# Nanobody mutants against nucleoside 2-deoxyribosyltransferase

The target is nucleoside 2-deoxyribosyltransferase from Actinomycetota.

Target sequence: MARPTPQRRRRHDPREGMEPMTTRTSRPRAYVAGPLFDEGERWFIEKVDALVAAAGFDTFLPHRDNPPKDEFNVRQIFENDKRGIDECDVVVANLNGITTDDGTAWELGYAYATGKYLIGLHTDWRMRFQHEVVNLMLECSLHRMVRSLEELQVALAEWTAKRPG

Starting nanobody, our baseline: EVQLVESGGGVVQPGGSLRLSCAASGFTVSDVLMYWYRQAAGIERELIASILPSGRILYVDSVKGRFTISRDNSENTMYLQMNSLRAEDTGLYYCAALDWYSDDPPKIYWGQGTLVTVSS

This is the structural model for those sequences.
């Protein structure tokens, strides 16, 4: 299977020493996290990715932006995803499911520790009438929890409007 | 198929007004997310306004209070009323749409752009 389309221009290379003068000439970047194991999960996260991109972000979407997983590239995929988080301003994470996907949970924990803005998307009706929506470690680490694609669009726009210049 | 056609660009003096139109075909403007972007020379496109299917309207701070987005379902057209124009508003203005229901995978549709020049 051929590699996905070429990446957009690299925003930051930490191996280059000092960062250049900060400006607002580049688009903000978002890491789009969520389970990718079945067709419905991939379908849904592609919809989420499209909405985030339309809100004015350059996005990282793991199954689009990595080669297909095989026996030999697991470490490279991990390093690519971690770099995607390192380079982003915002994480948008699909929290649906009886429990949150463990890869997604790890990515949120890492992003939290590295100072990223975290938006959780929870549209799963199984917890609609419950007291706890998601695990407390995840819920309390989020800057925003949104319950619809419309709310996600609003959260992204509000973040963009308050972005430090 | 899906088309977005912008019109209404032109040359205006600072403080002037323009109204941009985005005529859509291939979908209903109230069923999708609709956006206005602008692109100044040498800069990537930036989102400036959006209108959601619910009618909720969102602006970036630099245009808030000066620009008004709207749509007319009978004409299947989105508008951008631009008042109190400034030199920094000069650029190509694009409308865009995200057709959530029709595409798999979803994609953003773009118009060709209409040029707005604010000069004294």
């Amino acid at each position: 299977m051929a590699r996905p389309t070429p990446q957009r221009r690299r925003r930051h290379d930490p191996r280059e020493g000092m960062e250049p003068m900060t400006t607002r000439t580049s688009r903000p970047r978002a890491y789009v996290a969520g389970p990718l194991f079945d067709e419905g999960e991939r379908w849904f996260i592609e919809k989420v990715d499209a909405l985030v991109a339309a809100a004015g972000f350059d996005t990282f979407l793991p199954h689009r932006d990595n080669p297909p997983k095989d026996e030999f590239n697991v470490r490279q995929i991990f390093e690519n995803d971690k770099r995607g988080i390192d380079e982003c301003d915002v994480v948008v994470a699909n929290l649906n499911g009886i429990t949150t996907d463990d890869g997604t949970a790890w990515e949120l924990g890492y992003a939290y520790a590295t100072g990223k803005y975290l938006i959780g998307l929870h549209t799963d009706w199984r917890m609609r009438f419950q007291h706890e929506v998601v695990n407390l470690m995840l819920e309390c680490s989020l800057h925003r929890m949104v319950r619809s694609l419309e709310e996600l669009q609003v959260a992204l726009a509000e973040w963009t409007a308050k972005r430090p210049g | 198929e899906v088309q977005l056609v912008e019109s209404g660009g032109g040359v205006v003096q600072p403080g002037g007004s323009l109204r941009l139109s985005c005529a859509a075909s291939g979908f209903t403007v109230s069923d999708v997310l609709m956006y206005w972007y602008r692109q100044a020379a040498g800069i990537e496109r930036e989102l400036i306004a959006s209108i959601l299917p619910s009618g909720r309207i969102l602006y970036v701070d630099s245009v808030k209070g000066r620009f008004t987005i709207s749509r007319d379902n009978s004409e299947n057209t989105m508008y951008l009323q631009m008042n109190s124009l400034r030199a920094e508003d000069t650029g190509l203005y694009y409308c865009a749409a995200l057709d959530w229901y029709s595409d798999d995978p979803p994609k953003i549709y773009w118009g060709q752009g209409t040029l707005v020049t604010v000069s004294s």

Every structure and binding effect here is a computer prediction rather than a measurement.

## L58W and D104F

Problem: Relative to the baseline, is the nanobody's L58W/D104F mutant a tighter or a looser binder?

Solution: Far looser, by prediction, so the baseline stays. In CDR2, L58 rests against target V154 and A157, while D104 in CDR3 only grazes target W43. The mutant cannot be placed reliably, leaving its contacts unknown. Tryptophan may be too bulky, but either mutation could be responsible.

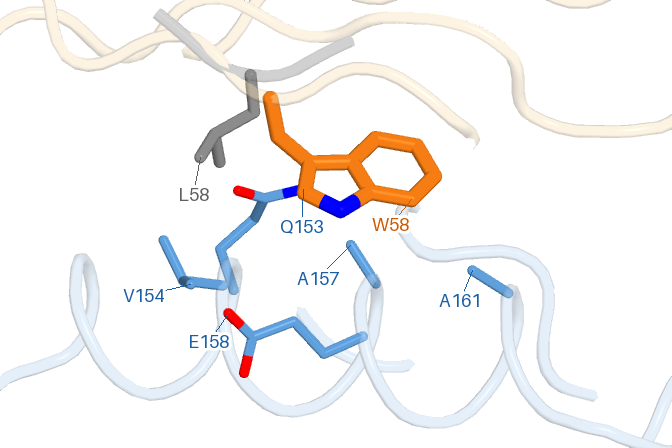
L58W near target V154 and A157, with the old side chain gray, the new one orange and target residues blue. Here and below, any dashes link polar atoms that lie close in one sampled model; the discussion ignores those that don't recur across predictions.

## L98M

Problem: Should L98M go into the affinity-maturation round?

Solution: No; it severely undermines predicted binding. L98 in CDR3 covers a nonpolar helical patch, target A50, L51 and A54. Methionine is also nonpolar but yields no dependable pose, suggesting that shape matters here.

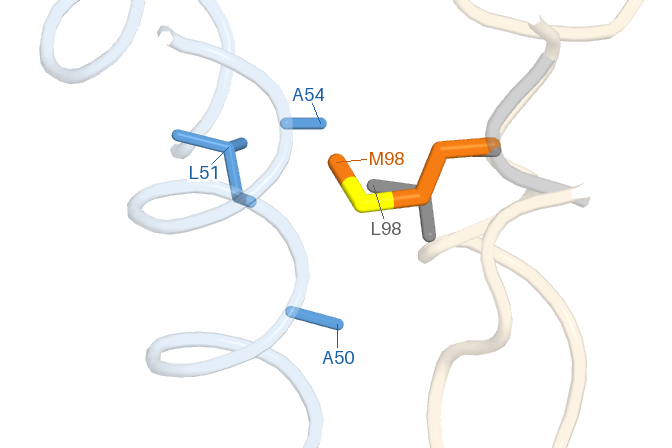
L98M overlaid on the baseline pose, beside target A50, L51 and A54.

## S54P and L58P

Problem: Would the nanobody bind better or worse after S54P and L58P?

Solution: Much worse, as modelled, with no clear pose. In the baseline's CDR2, S54 hydrogen-bonds to target E150, and L58 meets target V154 and A157. Proline cannot donate a hydrogen bond and restricts the backbone, so either mutation might distort CDR2.

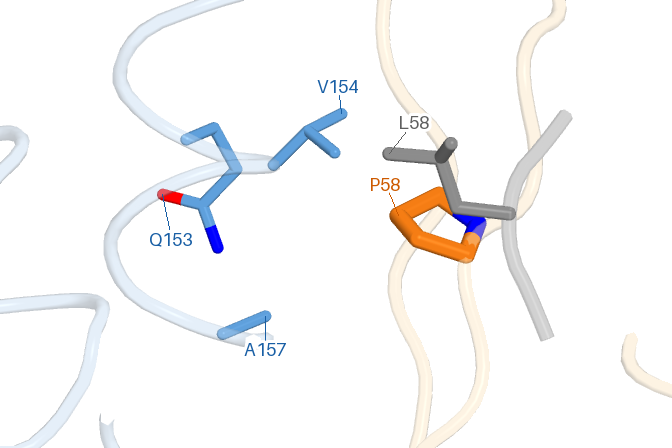
L58P beside target Q153, V154 and A157.

## I108Y

Problem: Good or bad for binding: I108Y?

Solution: Very bad, the prediction says. I108 in CDR3 lies against target A53 and A54. The mutant's contacts are uncertain, but tyrosine's large, polar-tipped ring may fit poorly against these alanines.

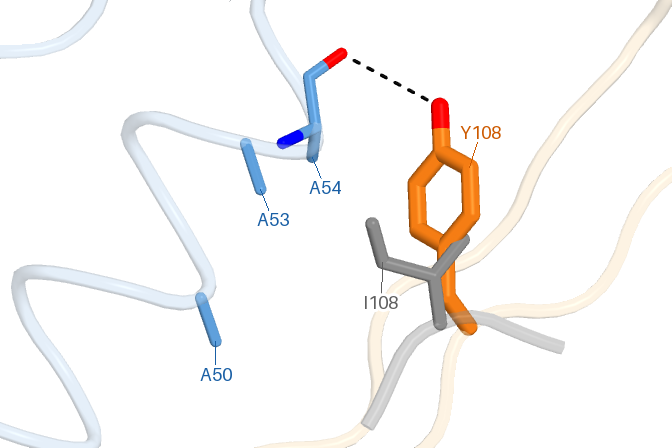
I108Y beside target A50, A53 and A54.

## S54T and R56M

Problem: True or false: S54T with R56M would cost the nanobody some binding.

Solution: True; much of the predicted binding is lost. In CDR2, S54 bonds to target E150 and R56 leans on target V154. Threonine keeps the hydroxyl but adds a branch, while methionine removes a positive charge near target glutamates. Either could matter, and no trustworthy pose decides between them.

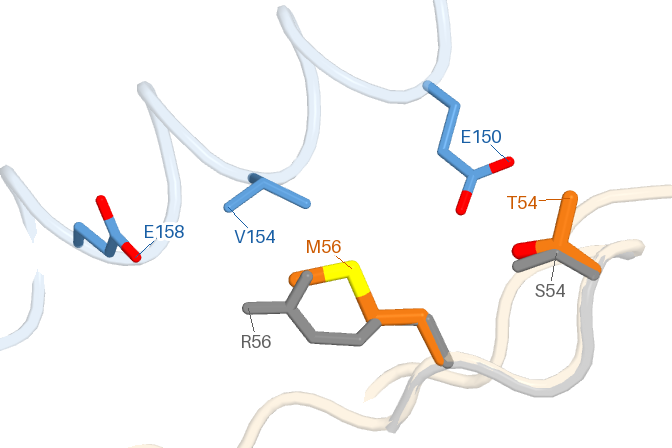
S54T and R56M overlaid on the baseline pose, near target E150, V154 and E158.

## Y35N and R56M

Problem: Does the Y35N/R56M mutant hold the target more tightly or more loosely than the baseline?

Solution: Far more loosely, as computed, and its placement is unresolved. Y35 in CDR1 touches target A54, which the shorter asparagine may not reach. R56M again appears in a losing pair, casting suspicion on it without isolating its effect.

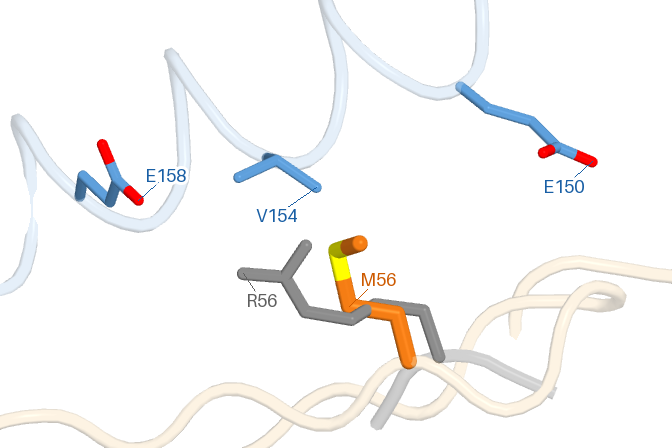
R56M near target E150, V154 and E158.

## L98V

Problem: Does L98V belong in the affinity-maturation round?

Solution: No; predicted binding drops sharply, and no convincing pose emerges. Valine is a carbon shorter than leucine and may fill the space beside target A50, L51 and A54 too sparsely.

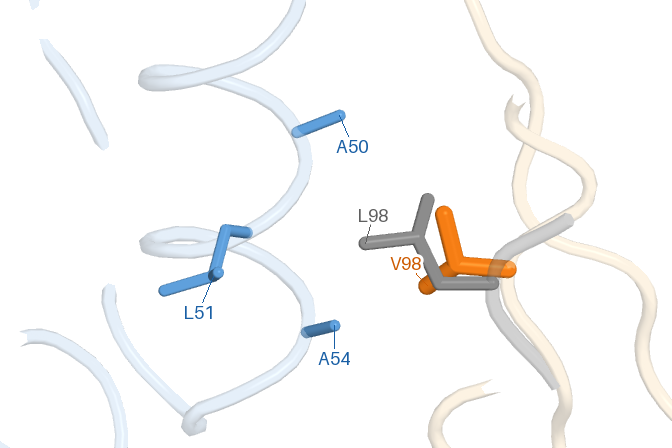
L98V overlaid on the baseline pose, facing target A50, L51 and A54.

## W100Y and P106D

Problem: Would binding be better or worse after W100Y and P106D?

Solution: Much worse, by prediction. In CDR3, W100 contacts target K47 and L149, with a backbone hydrogen bond to that lysine, and P106 sits against target K47 and A50. The new contacts are unknown. A smaller ring could cost packing, or aspartate could loosen a loop that proline stiffens.

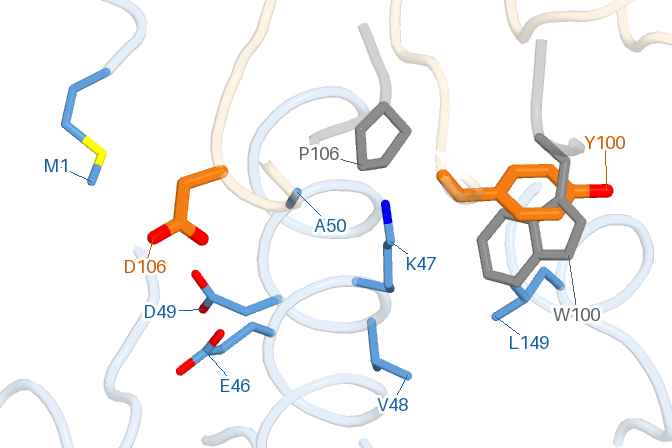
W100Y and P106D near target E46, K47, A50 and L149.

## S54F and D103G

Problem: Good or bad for binding: S54F with D103G?

Solution: Very bad, as modelled, with no settled pose. Phenylalanine lacks the hydroxyl that S54 offers target E150. D103 in CDR3 has no lasting target contact, but glycine could make its loop floppier, so neither mutation is cleared.

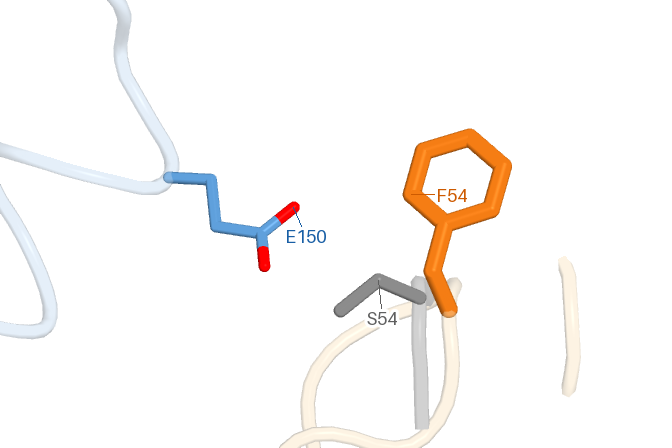
S54F overlaid on the baseline pose, beside target E150.

## R56I and L58W

Problem: True or false: R56I with L58W would weaken binding.

Solution: True, and the predicted loss is large. Both original side chains meet target V154, and the mutant has no reliable placement. Both mutants carrying L58W fare badly, consistent with crowding, although losing arginine's charge could also contribute here.

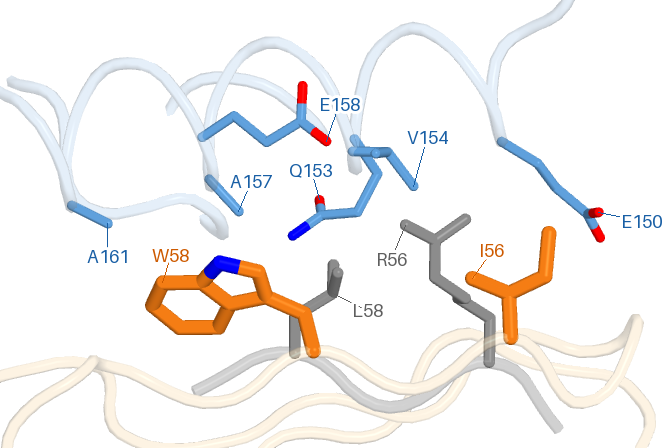
R56I and L58W near target E150, V154 and A157.

## L52F and L98F

Problem: Is the L52F/L98F mutant a tighter or a looser binder than the baseline?

Solution: Far looser, by prediction. L52 in CDR2 lies against target E150 and Q153, and L98 against target A50, L51 and A54. Rigid rings may not fit where these leucines do, though the mutant's pose is too uncertain to show it.

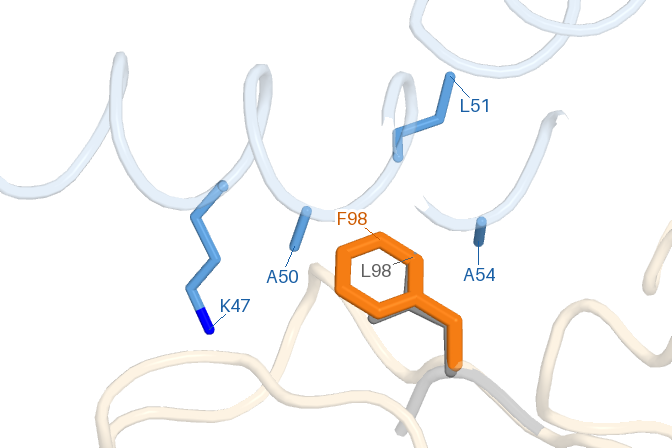
L98F overlaid on the baseline pose, near target A50, L51 and A54.

## D103K and P106L

Problem: Should D103K and P106L go into the affinity-maturation round?

Solution: No; they are expected to undermine binding, though less severely than the preceding mutants. D103K reverses a charge with no steady target partner, while P106L replaces the ring touching target K47 and A50. CDR3 may change shape, but no dependable pose confirms this.

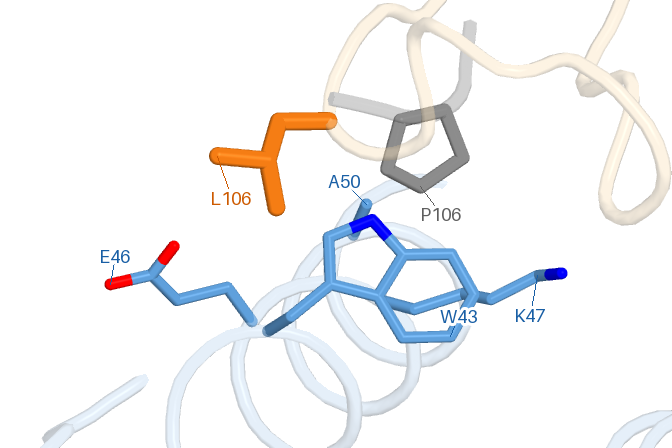
P106L near target W43, E46, K47 and A50.

## Y35T

Problem: Would the nanobody bind better or worse after Y35T?

Solution: Much worse, as computed, and its position on the target is unclear. This mutation stands alone, so the tyrosine itself appears important. Threonine, like asparagine, is probably too short to replace its contact with target A54.

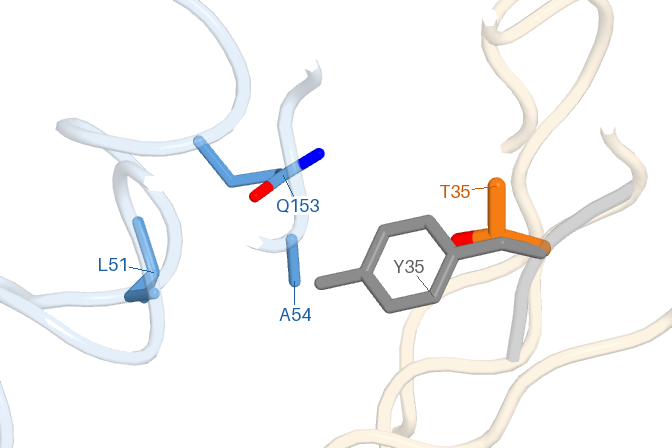
Y35T overlaid on the baseline pose, near target L51, A54 and Q153.

## L33F and W100Y

Problem: Good or bad for binding: L33F with W100Y?

Solution: Good, the prediction says, and this mutant becomes the baseline. In CDR1, L33 touches target Q153, whereas F33 reaches target L51, L149 and E150. Y100 preserves tryptophan's contacts with target K47 and L149. Target E150 also gains packing from nanobody P53 and a backbone hydrogen bond from nanobody S54. The phenylalanine's broader nonpolar contact plausibly helps, but neither mutation is tested alone.

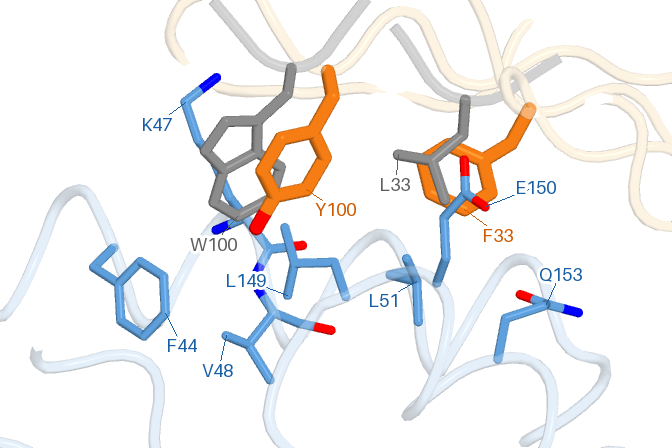
L33F and W100Y among target K47, L51, L149, E150 and Q153.

## L52Y and L98W

Problem: True or false: L52Y with L98W would cost the new baseline some binding.

Solution: True; predicted binding falls, and neither mutation is kept. The nanobody adopts a different pose. Y52 hydrogen-bonds to target D70, while W98 bonds to the backbone of target D65 and lies against target N66, P67, Q76, I77 and N80. The relocation suggests that the original site accommodates this bulky pair poorly.

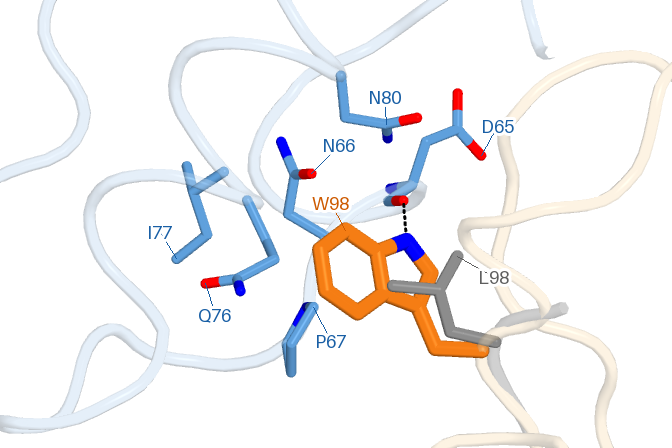
L98W with the baseline nanobody overlaid on the new pose, near target D65, P67, I77 and N80.

## L98I

Problem: Relative to the baseline, is the L98I mutant a tighter or a looser binder?

Solution: Tighter, as modelled, so L98I joins the baseline. The pose shifts, and I98 keeps no steady hold on the target. Elsewhere, nanobody F33 touches target Q153, nanobody S50 hydrogen-bonds to that glutamine, and nanobody Y100 reaches target A50. In exchange, the nanobody loses Y37's bond to the target G56 backbone, E44's packing against target R27 and L52's against target Q153.

These contacts do not clearly explain the gain. Isoleucine keeps leucine's size but moves its branch, perhaps letting neighbours settle better.

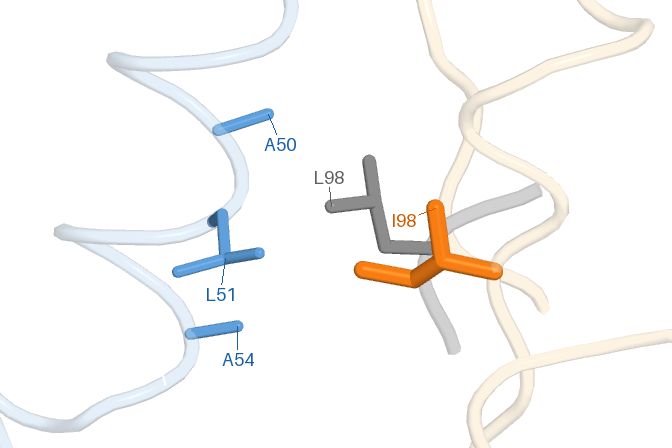
L98I near target A50, L51 and A54.

## Y100L and I108L

Problem: Should Y100L and I108L go into the affinity-maturation round?

Solution: Yes; together they boost predicted binding, and both are kept. The pose shifts again. L100 retains the backbone bond to target K47 and contact with target L51 and L149, trading packing against target A50 for K47. L108 meets target A54, where the baseline's I108 no longer makes steady contact.

Nanobody I98 now touches target A50, and L52 regains target Q153 as F33 loses it. At target W43, a backbone hydrogen bond from nanobody D103 replaces D104's packing. The leucines may suit these nonpolar surfaces better, but their effects cannot be separated.

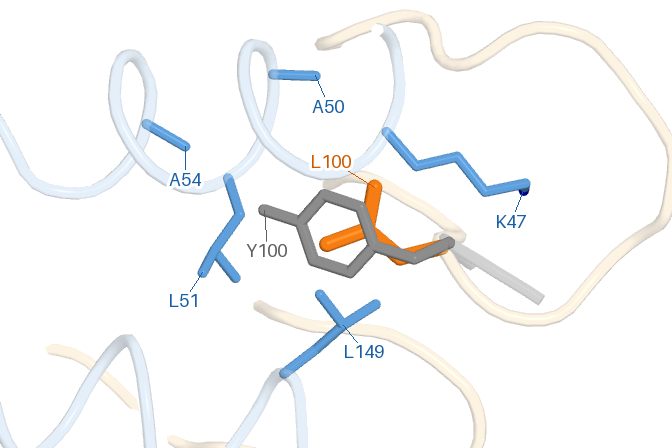
Y100L among target K47, A50, L51 and L149.

## The resulting nanobody

The best design carries L33F, L98I, W100L (by way of tyrosine) and I108L. It is predicted to bind far better than the start, with a confidently modelled interface.

Final sequence: EVQLVESGGGVVQPGGSLRLSCAASGFTVSDVFMYWYRQAAGIERELIASILPSGRILYVDSVKGRFTISRDNSENTMYLQMNSLRAEDTGLYYCAAIDLYSDDPPKLYWGQGTLVTVSS

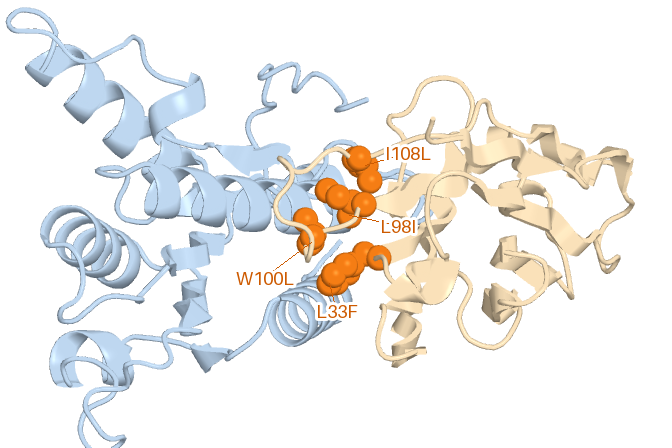
The final complex, with the target pale blue, the nanobody pale orange and side chains that differ from the start as orange spheres.

## What this target wants

The predictions favor closely fitted nonpolar side chains against the target helices bearing K47 to A54 and L149 to A157. On the nanobody, that means phenylalanine at 33, isoleucine at 98 and leucines at 100 and 108. They also favor keeping nanobody Y35, which in the final model touches target A54 and hydrogen-bonds to target Q153.

Nanobody S50 and S54 supply small hydrogen-bonding side chains for target Q153 and E150, respectively. Keeping the nanobody's L52, S54, R56, L58 and P106 looks prudent, although these are only ever changed in pairs.

The predictions disfavor small polar residues at nanobody position 35, tyrosine at 108, and methionine or valine at 98. Paired mutations also caution against aromatic rings at 52, 58 and 98, and prolines at 54 and 58. Nonpolar character alone appears insufficient: at 98, similar side chains give opposite predicted outcomes, albeit on different baselines, so size and branching deserve as much attention as polarity.